Biochemist: A binder for this site has to cover a patchwork of strands and loops, where greasy side chains lie among charged groups and backbone that water already satisfies. The target is the TNase-like domain of Staphylococcal nuclease domain-containing protein 1 from Schizosaccharomyces pombe.

Its sequence is: RKLSVIIENVISGSRFRCFCPKENCYFMFACAGIRTPRTARNDQEKGEPFAEESLSLAKSLLQHDAQVEILSVDNNGCFLGDIYVNHDTNFALKLLSQGLAWCQGYASQSNVQYSQYHDTEAAAKEQKVGMWHD

The starting nanobody is: EVQLLESGGGEVQPGGSLRLSCAASGFTFSRDVMSWYRQAPGKQREWVSTITKKGMTFYAESVKGRFTISRDNAKNTLYLQMSSLRAEDTAVYYCAKLGSLDDSYLPSPLVYLYWGQGTLVTVKP

Structural biologist: Every structure and binding outcome here is computed rather than measured. Numbering runs sequentially along each chain, not by an antibody scheme. Each round edits the best design so far, the incumbent, and is compared with it.

Biochemist: Does K54E, in CDR2, reduce binding to the target?

Structural biologist: Yes, predicted binding falls sharply. Binder K54 rests against target E23. Glutamate keeps that contact and adds a hydrogen bond through its backbone, but puts acid beside acid, so repulsion is a likely cause. The starting design stays.

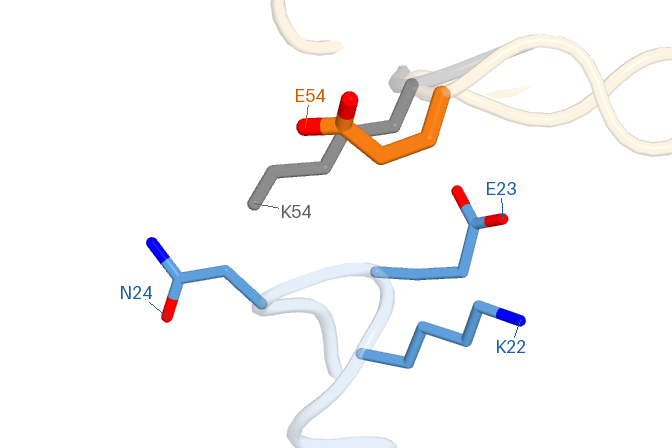
K54E beside target K22, E23 and N24, with the old side chain gray, the new one orange and target residues blue. Each close-up shows one of several predicted models, with close polar atoms joined by dashes; only those that persist from model to model count as bonds in the text.

Biochemist: Does L98W, in CDR3, make this a better binder?

Structural biologist: Yes, it is predicted to. Leucine touches only target G77, whereas tryptophan also reaches target V73 and F79. Its broad ring probably covers this hydrophobic strand surface more fully. L98W is carried forward.

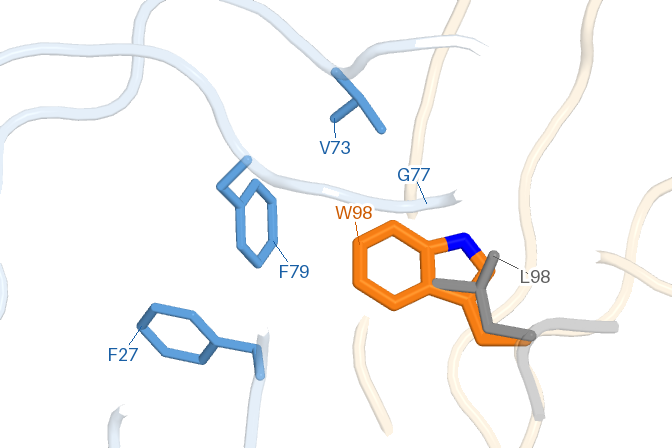
L98W with target F27, V73, G77 and F79.

Biochemist: Might D102S, also in CDR3, be expected to bind more poorly?

Structural biologist: Yes, poorer binding is expected. Aspartate only grazes target R17 and Y26, while serine hydrogen-bonds to that arginine through its backbone. However, binder R45, K53 and K54 lose hydrogen bonds elsewhere, which may outweigh the gain. D102 stays.

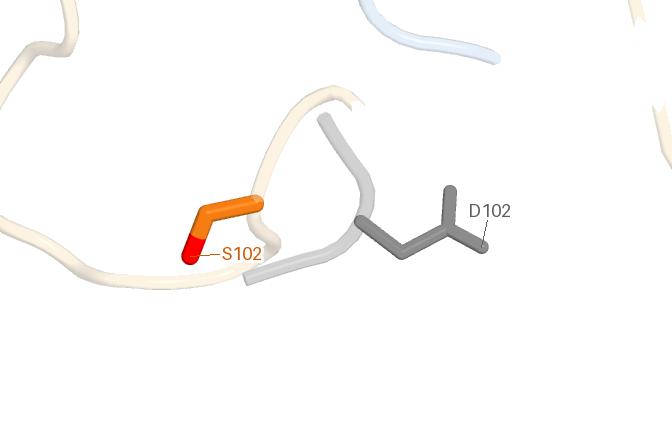
D102S, with the old binder laid onto the new pose.

Biochemist: How do you rate P107D with V111T, both in CDR3?

Structural biologist: Neutral, by prediction. Binder position 107 has no lasting contact either way. Threonine at 111 meets target G77, where valine has no stable partner, but that brings no evident net benefit. The incumbent stands.

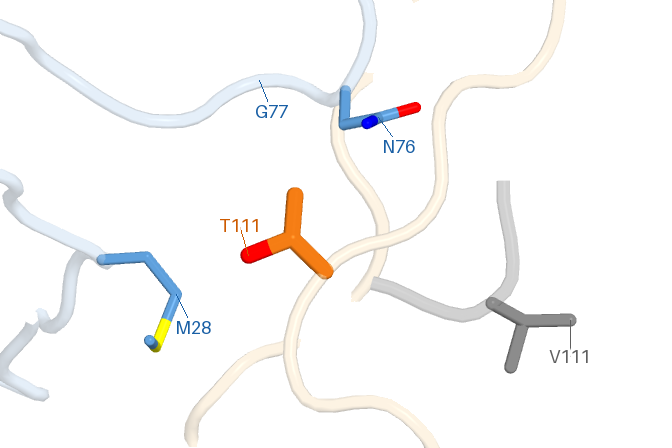
V111T near target M28, N76 and G77, with the old binder laid onto the new pose.

Biochemist: Do K53Q and F58I in CDR2, together with W98S, reduce binding?

Structural biologist: Probably, the predictions say. Glutamine keeps lysine's hydrogen bond to the target N24 backbone and adds packing, and isoleucine touches target I70 and F79 as phenylalanine does. Serine, though, gives up all of tryptophan's contacts. I suspect that loss, but the edits aren't separated. None is kept.

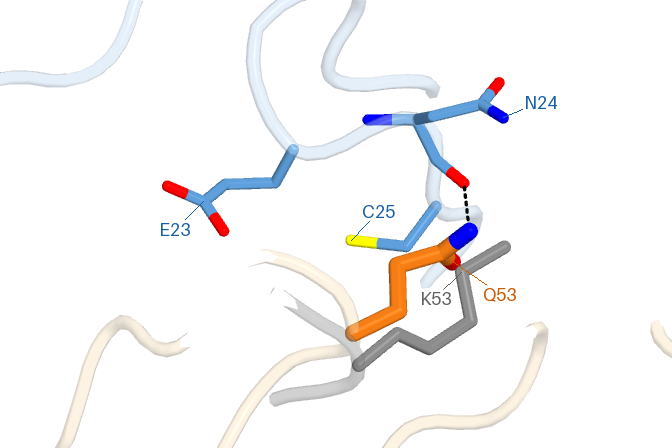
K53Q with target E23, N24 and C25.

Biochemist: Do T52F and K53I in CDR2, plus L106D in CDR3, make a better binder?

Structural biologist: No, probably a worse one, as modelled. Phenylalanine reaches target C25, F27 and F79 but sacrifices threonine's hydrogen bond to target E23. Isoleucine trades lysine's bond to target N24 for a backbone bond to target E23. Aspartate loses leucine's packing against target I11 and R17. The gains may not repay the losses, and the incumbent remains.

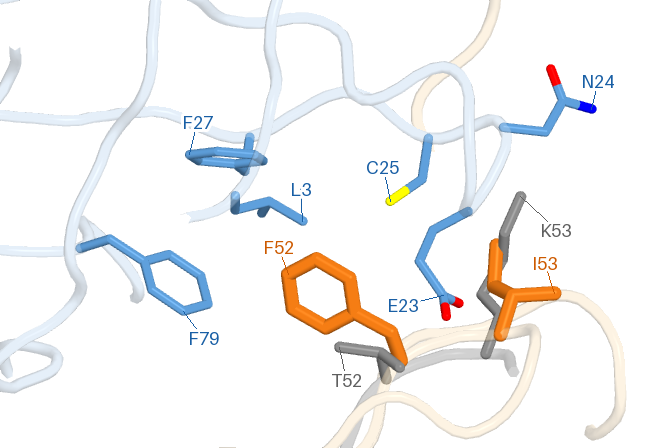
T52F and K53I with target E23, N24, C25, F27 and F79.

Biochemist: Might T50W in CDR2 with L110S in CDR3 bind more poorly?

Structural biologist: Yes, far poorer binding is expected. Binder T50 just brushes target V73, and binder L110 brushes target N76. The variant cannot be placed reliably, so there are no new contacts to interpret. Tryptophan may be too bulky there, but that is a guess. Both edits are dropped.

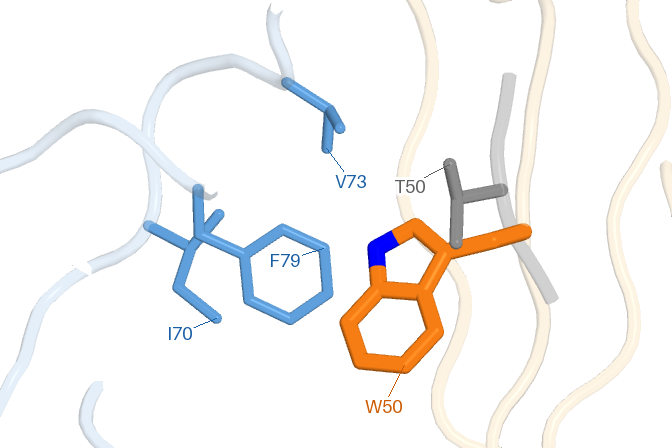
T50W with target I70, V73 and F79.

Biochemist: Rate V33F in CDR1, combined with K54R.

Structural biologist: Beneficial, according to the prediction. Valine has no consistent contact, while phenylalanine lies against target C25 and F79, extending the hydrophobic coverage. Arginine preserves lysine's positive charge and its hydrogen bonds with target K22 and E23. The ring is the more visible change, though neither edit is tested alone. Both enter the incumbent.

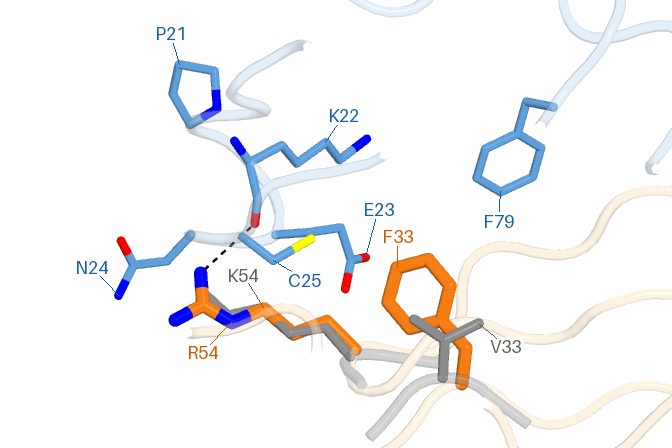
K54R and V33F with target K22, E23, C25 and F79.

Biochemist: Do L101I and S104E, in CDR3, reduce binding?

Structural biologist: Yes, computed binding drops. Binder L101 touches target C25 and pairs backbone to backbone with target Y26. Isoleucine contacts target Y26 and F27 without that hydrogen bond. Binder S104 bonds through its backbone to target R17 and leans on target Y26, and glutamate holds neither. The loop seems to sit less well, and both edits are discarded.

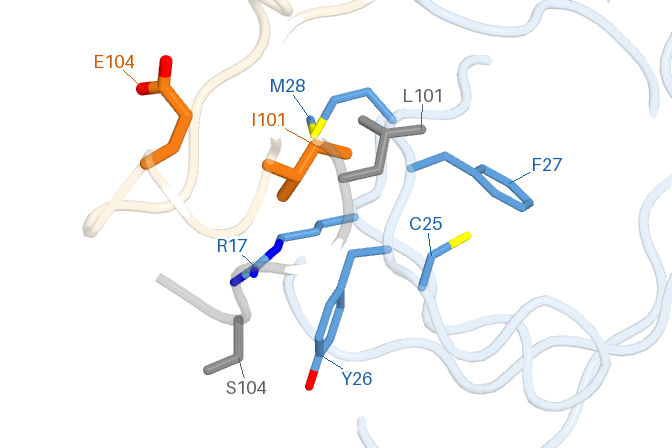
L101I and S104E with target R17, C25, Y26 and F27.

Biochemist: Does W98H make a better binder?

Structural biologist: No, it is predicted to be about the same. Histidine keeps target F79 but lets go of target V73 and G77. Perhaps an aromatic ring reaching that phenylalanine is enough, at least with binder F33 present. The incumbent keeps W98.

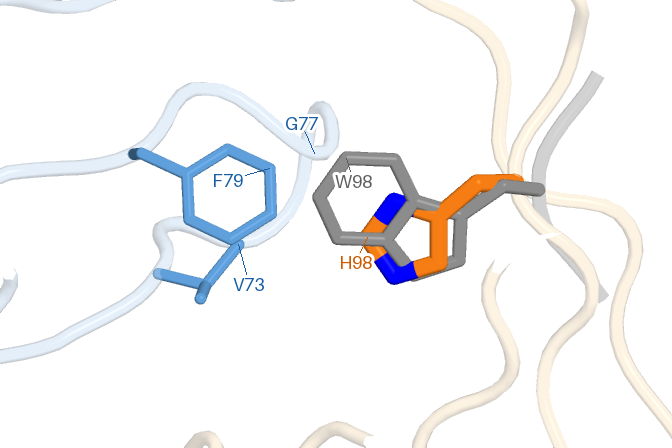
W98H with target V73, G77 and F79.

Biochemist: Might T52K and M56Y in CDR2, with D102W, bind more poorly?

Structural biologist: Yes, much poorer binding is expected. In the incumbent, T52 hydrogen-bonds to target E23, M56 nestles against target L3, K22 and E23, and D102 skims the surface. No trustworthy arrangement emerges for the variant, so contacts can't explain it, though three larger side chains could crowd the interface. None is adopted.

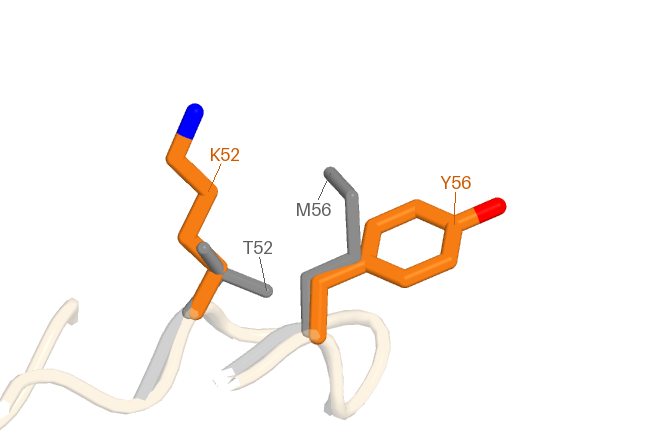
M56Y and T52K, with the old binder laid onto the new pose.

Biochemist: How would you rate T57Q, in CDR2?

Structural biologist: Most likely neutral for predicted binding. The backbone of binder T57 hydrogen-bonds to target R1, which glutamine hardly reaches. That bond appears to matter little. T57 stays.

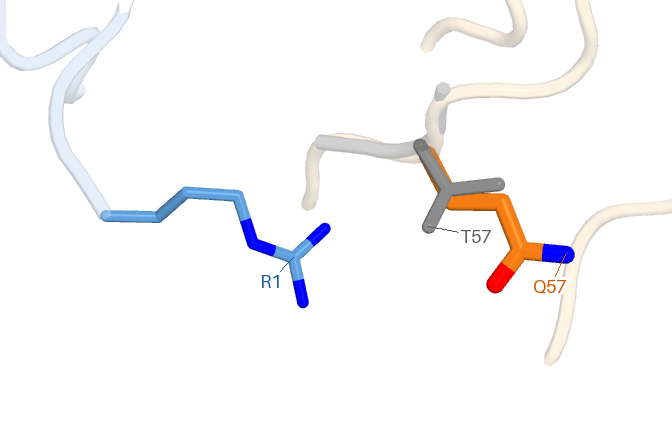
T57Q with target R1.

Biochemist: Do S104D and L106E, in CDR3, reduce binding?

Structural biologist: Yes, the predicted loss is large. Acids might seem suited to target R17, yet neither forms a salt bridge. Aspartate loses serine's backbone bond to that arginine and its contact with target Y26, and glutamate loses leucine's light touch on the arginine. Extra charge beside binder D102 and D103 may unsettle the loop. The incumbent is unchanged.

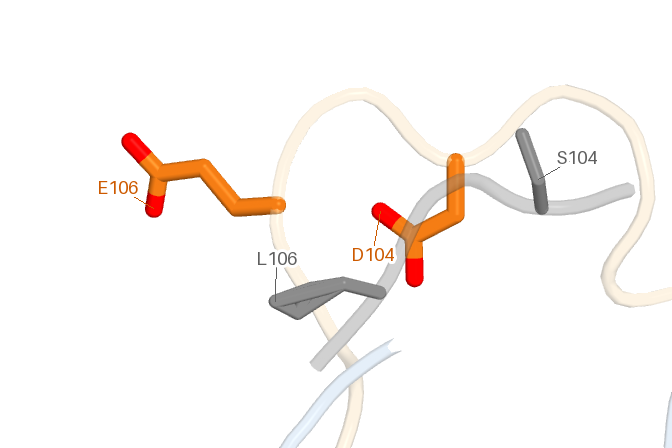
S104D and L106E, with the old binder laid onto the new pose.

Biochemist: Do D103A, V111T and Y112N, all in CDR3, make a better binder?

Structural biologist: Yes, slightly, as modelled. Alanine keeps aspartate's backbone hydrogen bond to target R17, so that bond needs no acid. Binder position 111 still only skirts target N76 and G77, and 112 has no regular partner before or after. Binder F33 gains contact with target E23, but the contacts don't clearly explain the improvement or single out an edit. All three are kept.

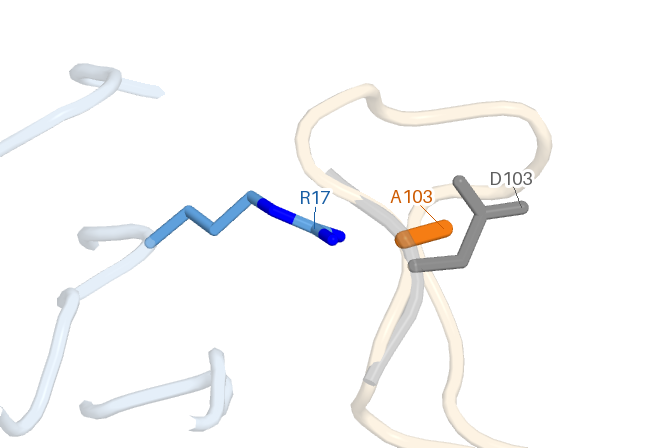
D103A with target R17.

Biochemist: Which design comes out best overall?

Structural biologist: This incumbent, carrying V33F, K54R, L98W, D103A, V111T and Y112N. It is predicted to bind far better than the start, with a confidently modelled interface.

Its sequence is: EVQLLESGGGEVQPGGSLRLSCAASGFTFSRDFMSWYRQAPGKQREWVSTITKRGMTFYAESVKGRFTISRDNAKNTLYLQMSSLRAEDTAVYYCAKWGSLDASYLPSPLTNLYWGQGTLVTVKP

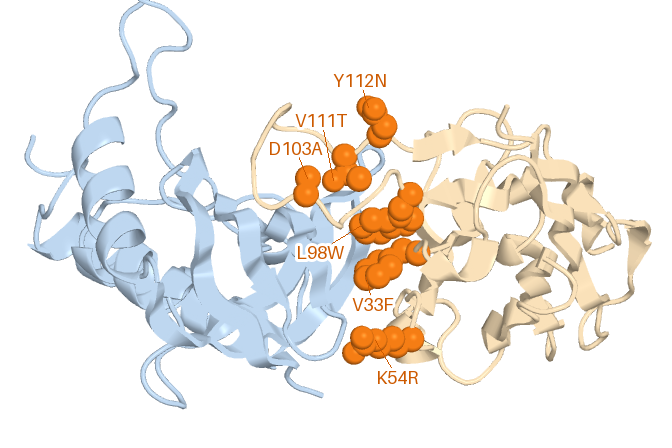
The whole final complex, with the target pale blue, the binder pale orange and side chains that differ from the start as orange spheres.

Biochemist: So what does this target want from a binder?

Structural biologist: The predictions favor aromatic rings at binder 98 and probably 33, covering the patch around target F79. Beside the target loop containing E23, they favor a small hydrogen-bonding side chain at binder 52 and a positive one at 54. In CDR3, they favor keeping L101, whose backbone pairs with target Y26, along with D102 and a small, neutral residue at 104. Binder Y37, R45, W47 and L113 hold the target stretch from L71 to G77, while binder M56 and F58 add hydrophobic packing, though none of these is tested alone.

They disfavor an acid at binder 54 and, judging from combined edits, added acids at 104 and 106, serine at 98, and bulk at 50 or 52. Target R17 appears better served by backbone hydrogen bonds and packing than by more negative charge.